Biochemist: The target is ferrous iron transport protein A from Candidatus Methanomassiliicoccus intestinalis: MGDTMLLSMAESGENVEIKRISGKDETRRHLAGMGFIEGQRVTVISELAGGLILEIRGARIAIDRGMANRIVCE

The starting nanobody, numbered sequentially, is: EVQLVESGGGLVQAGGSLRLSCAASGRTFSIYNTGWFRQAPGKERTFVARISFSDNSTYYADSVKGRFTISRDNAKNTVYLQMNSLKPEDTAIYYCAAVTKDYLGRPDLYWGQGTQVTVSS

Folding the sequences together gives this model.
């Protein structure tokens, strides 16, 4: 409900909506290819030492902490 | 526009305590989700704790749960991180971050410059 945060701040089990992805065009295109686009809903599954496990479009994807720190969601 | 300034870092022996502060200028923290992150040498910036704007709920990384407490004081426009039972592995630069929306509803993200915490054996 409306709490704007970084994806890296979200707790396991939260379902959030992607609002903005910062960074270079290459990084944004890479993330977009995995489904990280504005309006897409993502569920945080778990946190690992190297990053986050997420569920997006029915698939589980790992992203590193640098990527998670670039994704604004709510 | 918001500027975030962290303070309270320093050198402390293992088992000790420190209290970090993140003071904001400009808009108040009462409309911001605020969190603490830390970055150890050679590692990426890692989530530590957050306090949510909407209901004041808190969430902590497993590595600090039970030892660290995030809180805020809206009158002072400041967010705190109370760090107890410190360990050498807590050594890092600690950053606060605030995330909100501008008056047009666009996401806005602010980082502080960081404060060094060093925990010696």
């Amino acid at each position: 409900m409306g709490d704007t945060m970084l994806l890296s701040m979200a707790e396991s089990g939260e379902n959030v909506e992607i609002k903005r992805i910062s960074g270079k065009d290459e990084t944004r295109r890479h993330l977009a290819g995995m489904g990280f686009i504005e309006g897409q809903r993502v569920t945080v599954i778990s946190e690992l030492a190297g990053g986050l496990i997420l569920e997006i479009r029915g698939a589980r994807i790992a992203i590193d902490r640098g990527m998670a720190n670039r994704i604004v969601c709510e | 526009e918001v500027q975030l300034v962290e303070s309270g870092g320093g050198l402390v022996q293992a088992g000790g305590s420190l209290r970090l502060s993140c003071a904001a200028s400009g808009r108040t923290f009462s409309i911001y989700n605020t969190g603490w992150f830390r970055q150890a040498p050679g590692k990426e910036r890692t989530f530590v704790a957050r306090i949510s704007f909407s209901d004041n709920s808190t969430y902590y990384a497993d590595s600090v749960k039970g030892r660290f407490t995030i809180s805020r004081d809206n009158a002072k426009n400041t967010v705190y991180l109370q760090m107890n039972s410190l360990k050498p592995e807590d050594t890092a630069i600690y950053y606060c971050a605030a995330v909100t929306k501008d008056y047009l509803g666009r996401p806005d993200l602010y980082w502080g410059q960081g404060t060094q915490v060093t925990v010696s054996s």

Where do they meet?

Structural biologist: The site includes the target's N-terminal loop, helical S8 and M9, acidic E11 and E14, and patches around R65 and V72. Nothing here has been made or assayed; structures and binding effects are predictions. We compare each binder mutant with the reference, the best design so far.

Biochemist: In which direction do R to S at position 50 and Y to W at position 59 push binding?

Structural biologist: Sharply downward, by prediction. In CDR2, R50 hydrogen-bonds to the backbone of target M9 and forms salt bridges with target E11 and E14, while Y59 rests against that E11. Serine cannot replace those bridges, though either swap could be responsible. No reliable pose emerges.

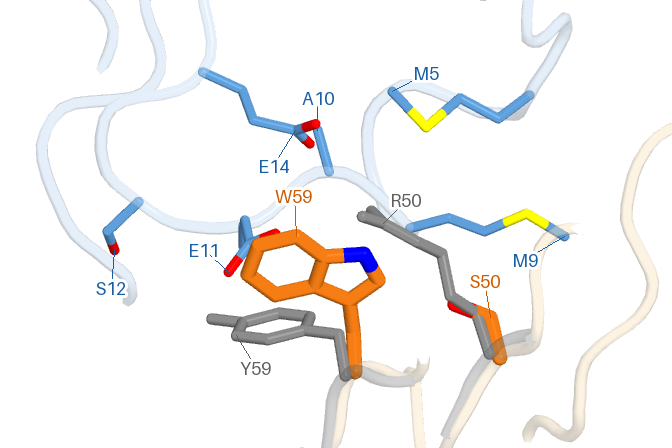
Both swaps, at 50 and 59, are overlaid on the earlier pose, with old side chains gray, new ones orange and target residues, including M9, E11 and E14, blue. Here and below, any dashes link polar atoms that lie close in one sampled model; the text counts only contacts that most of the models share.

Biochemist: Is R to E at position 50 worth synthesizing for tighter binding?

Structural biologist: No, predicted binding is far worse, and the pose is again uncertain. Putting a negative charge beside target E11 and E14 probably turns attraction into repulsion.

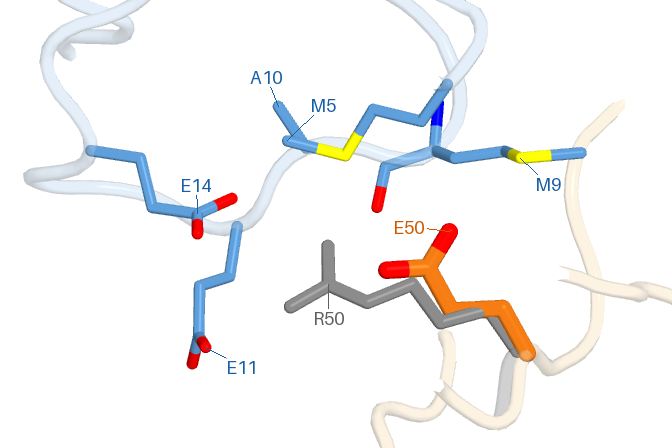
R to E at 50 is overlaid on the earlier pose near target M9, E11 and E14.

Biochemist: What happens with V to Y at position 99 and P to V at position 107?

Structural biologist: Predicted binding gets much weaker. In CDR3, V99 nestles against target T4 and M5, and P107 against target V72. The mutant has no dependable pose; tyrosine may be too bulky, or proline's rigidity may be missed.

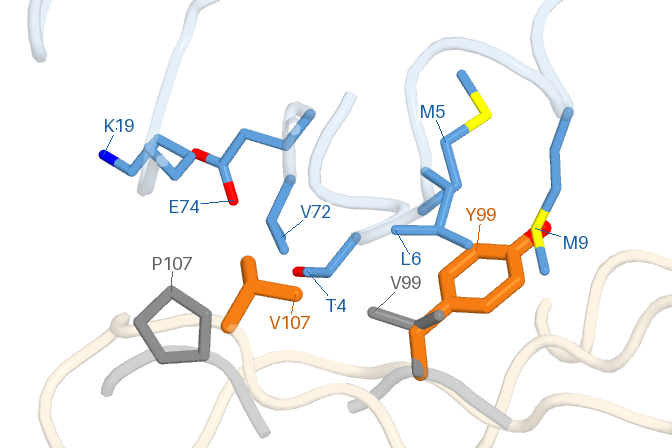
The swaps at 99 and 107 are overlaid on the earlier pose near target T4, M5 and V72.

Biochemist: What verdict would you give Y to I at position 59 with P to L at position 107?

Structural biologist: Unfavourable; modelled binding drops. The pose shifts, taking residue 59 from target E11 to R65, and residue 107 from target V72 to E14. Binder R50 loses its hydrogen bond to target M9, which may contribute.

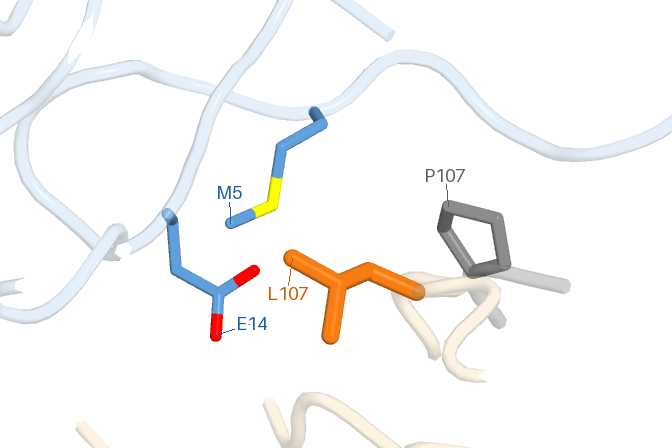
P to L at 107 appears near target M5 and E14, with the old binder overlaid on the new pose.

Biochemist: Which way do S to R at position 52 and L to P at position 109 move binding?

Structural biologist: Upward, in the prediction, making this the reference. In CDR2, serine only grazed target D3, whereas R52 reaches target E14, taking over that salt bridge from R50. In CDR3, P109 keeps leucine's contact with target L6 and adds target S22 and V72. Charge pairing and a stiffer loop could both help.

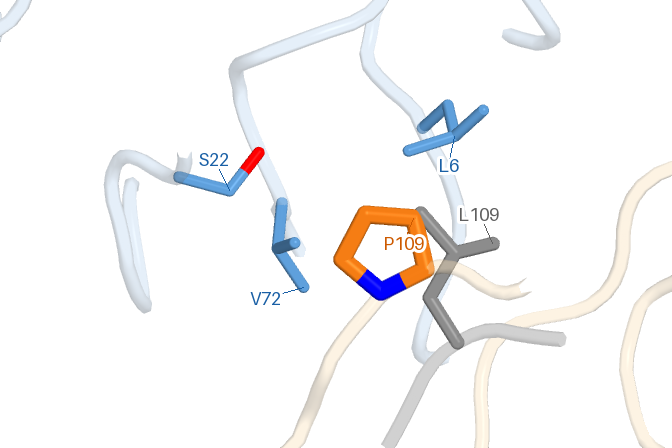
L to P at 109 is shown with target L6, S22 and V72.

Biochemist: Would R to G at position 52 with P to L at position 107 be worth making?

Structural biologist: No, it is expected to bind worse. Glycine gives up the bridge to target E14, and L107 leaves target V72 for T4 and R20. Either change could account for the decline.

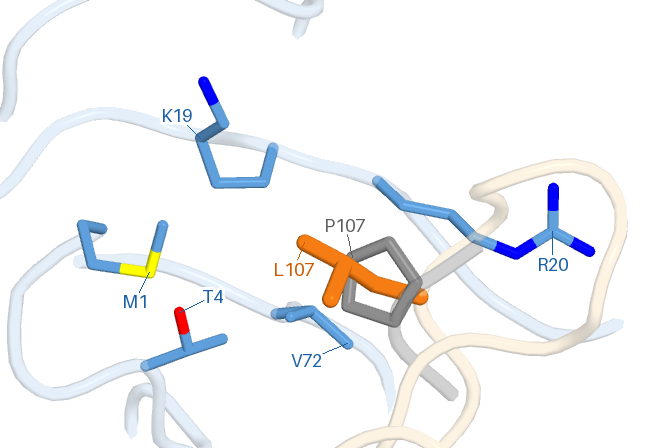
P to L at 107 is shown with target T4, R20 and V72.

Biochemist: What if we go with Y to R at position 32?

Structural biologist: Predicted binding improves, and this becomes the reference. In CDR1, tyrosine lay against target M1, but arginine finds no lasting partner, so contacts don't explain the gain. Longer-range attraction to the acidic surface is possible.

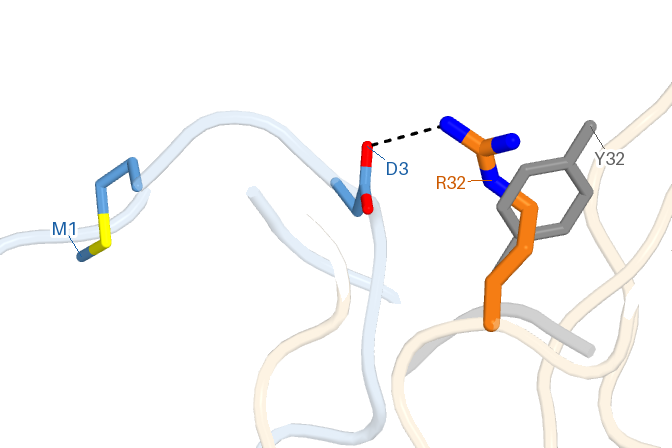
Y to R at 32 is shown with target M1 and D3.

Biochemist: Your verdict on R to A at position 52 with V to F at position 99?

Structural biologist: Strongly unfavourable for predicted binding, with no trustworthy pose. Alanine cannot reproduce R52's bridge to target E14. V99 sat among target T4, M5, L6 and V72, where phenylalanine, like tyrosine, may not fit.

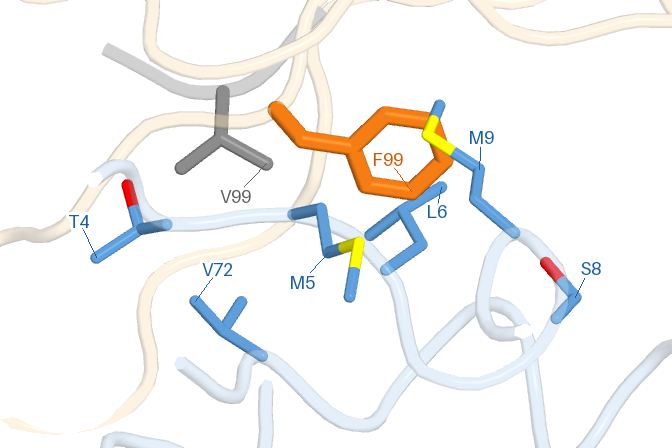
V to F at 99 is overlaid on the earlier pose among target T4, M5, L6 and V72.

Biochemist: Where do F to S at position 29 and F to Y at position 53 take binding?

Structural biologist: Upward, as modelled, so both enter the reference. Neither phenylalanine held a stable contact; S29 in CDR1 makes none, and Y53 in CDR2 just brushes target D3. Any benefit may be indirect: binder R32 now meets target D3, and framework F37 gains target L6 and N69.

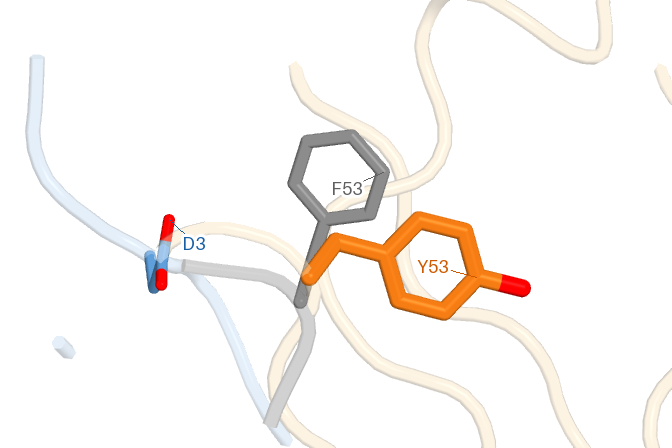
F to Y at 53 is shown with target D3.

Biochemist: Is G to S at position 35 worth synthesizing?

Structural biologist: No, computed binding is far worse. This CDR1 glycine lightly touches target M9; serine has no steady contact, and the binder docks differently. Perhaps even a small side chain disrupts the fit.

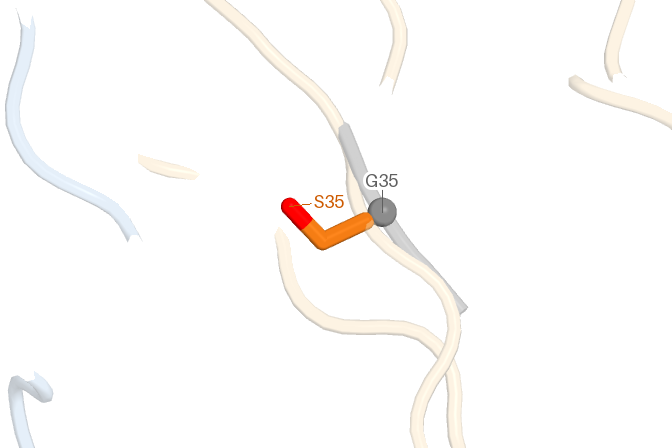
G to S at 35 appears with the old binder overlaid on the new pose and no target residue close enough to draw.

Biochemist: What happens with Y to K at position 53 and S to A at position 57?

Structural biologist: Predicted binding improves, and both swaps carry forward. Residue 53 stops brushing target D3, residue 57 stays out of contact, and R52 loses its bridge to target E14. The contacts offer little explanation, though lysine's charge may suit the acidic surroundings.

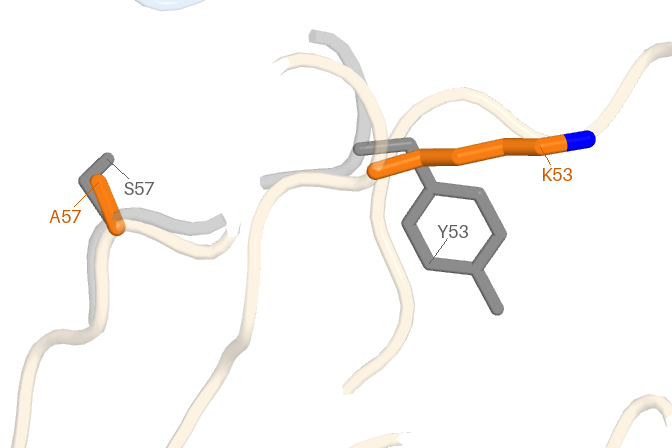
The swaps at 53 and 57 are shown with no target residue close enough to draw.

Biochemist: How would you judge T to I at position 34 with G to Y at position 35?

Structural biologist: Unfavourable; predicted binding falls steeply. Both original residues skimmed target M9. I34 loses that touch, while Y35 presses against M9 and hydrogen-bonds to its backbone, but in a different pose. New contacts need not mean a better fit.

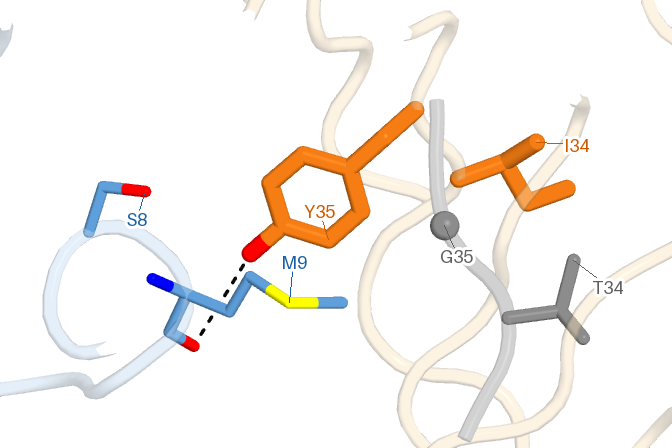
The swaps at 34 and 35 are shown with target S8 and M9.

Biochemist: In which direction do R to L at position 50 and P to L at position 109 push binding?

Structural biologist: Far downward, by prediction, with a different pose. L50 still touches target M9 but loses the hydrogen bond and the bridge to target E11. L109 trades target V72 for T4, M5 and L6. Hydrophobic contact alone seems insufficient at 50, though the swaps aren't separated.

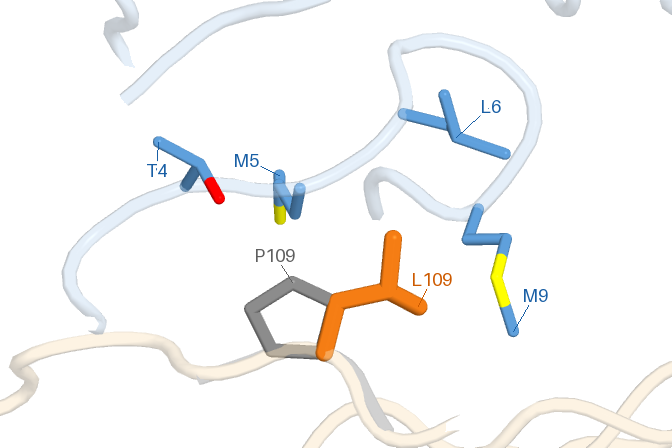
P to L at 109 appears near target T4, M5 and L6, with the old binder overlaid on the new pose.

Biochemist: Is S to L at position 30 with L to S at position 104 worth making?

Structural biologist: Probably not; predicted binding looks unchanged, so the reference stands. Neither position, in CDR1 and CDR3 respectively, engages the target steadily before or after.

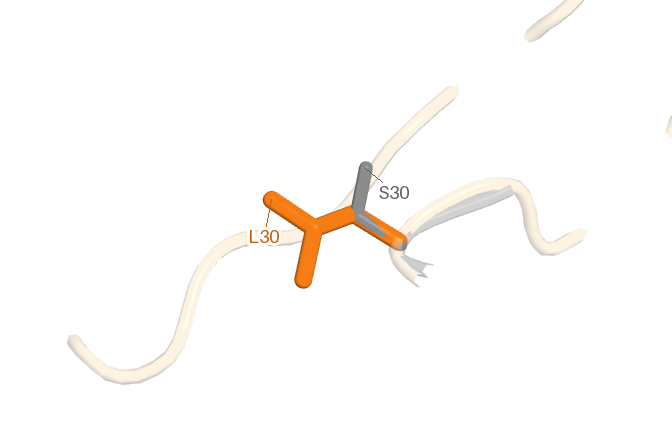
S to L at 30 is shown with no target residue close enough to draw.

Biochemist: What happens with R to Y at position 32?

Structural biologist: Modelled binding gets much weaker. In this reference, R32 lies against target D3 and T4 and forms a salt bridge with D3. Tyrosine keeps only T4. Binder R52 picks up a bridge to target D3, apparently without compensating.

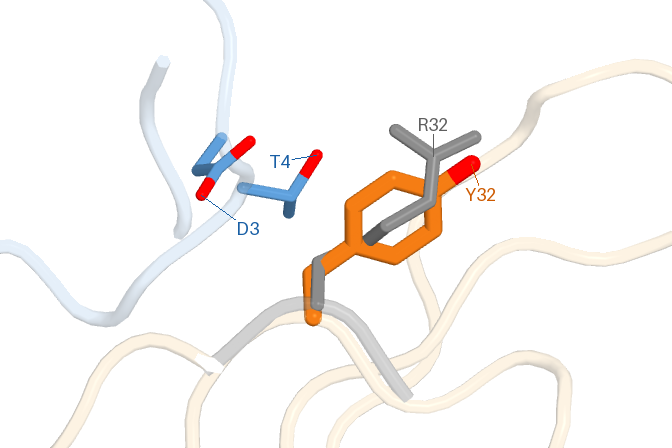
R to Y at 32 is shown with target D3 and T4.

Biochemist: And your verdict on R to Y at position 32 with R to G at position 52?

Structural biologist: Strongly unfavourable in the prediction. Y32 again lacks the bridge to target D3, and glycine forfeits R52's hydrogen bond to the backbone of target M1 and its packing against target G2 and D3. Tyrosine alone already caused a large drop, so glycine's share is unclear.

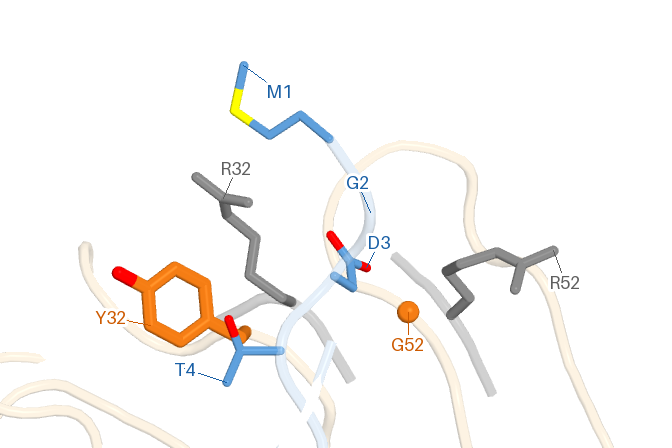
The swaps at 32 and 52 are shown with target M1, G2, D3 and T4.

Biochemist: Which design comes out best?

Structural biologist: The one carrying S29, R32, R52, K53, A57 and P109: EVQLVESGGGLVQAGGSLRLSCAASGRTSSIRNTGWFRQAPGKERTFVARIRKSDNATYYADSVKGRFTISRDNAKNTVYLQMNSLKPEDTAIYYCAAVTKDYLGRPDPYWGQGTQVTVSS

It is predicted to bind far better than the start, with a confidently modelled interface.

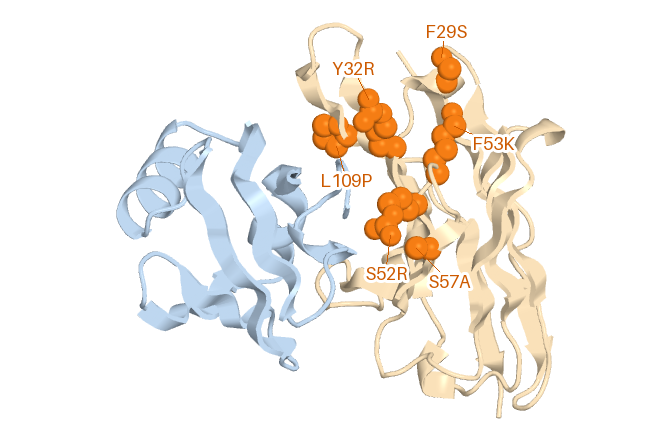
The final complex shows the target pale blue, the binder pale orange and side chains differing from the start as orange spheres.

Biochemist: So what does this target want?

Structural biologist: The predictions favor positive charge facing its acidic residues: binder R32 at target D3, and R50 at target E11 and the M9 backbone. They also favor glycine at 35. With evidence only from paired swaps, they lean toward arginine at 52 by the target's N-terminus, compact valine at 99, and prolines at 107 and 109 against target V72. Framework F37, F47 and W111, never varied, cover the target's L6, S8 and M9 patch. They argue against acid at 50, tyrosine at 32, side chains at 35 and, less certainly, aromatics at 99.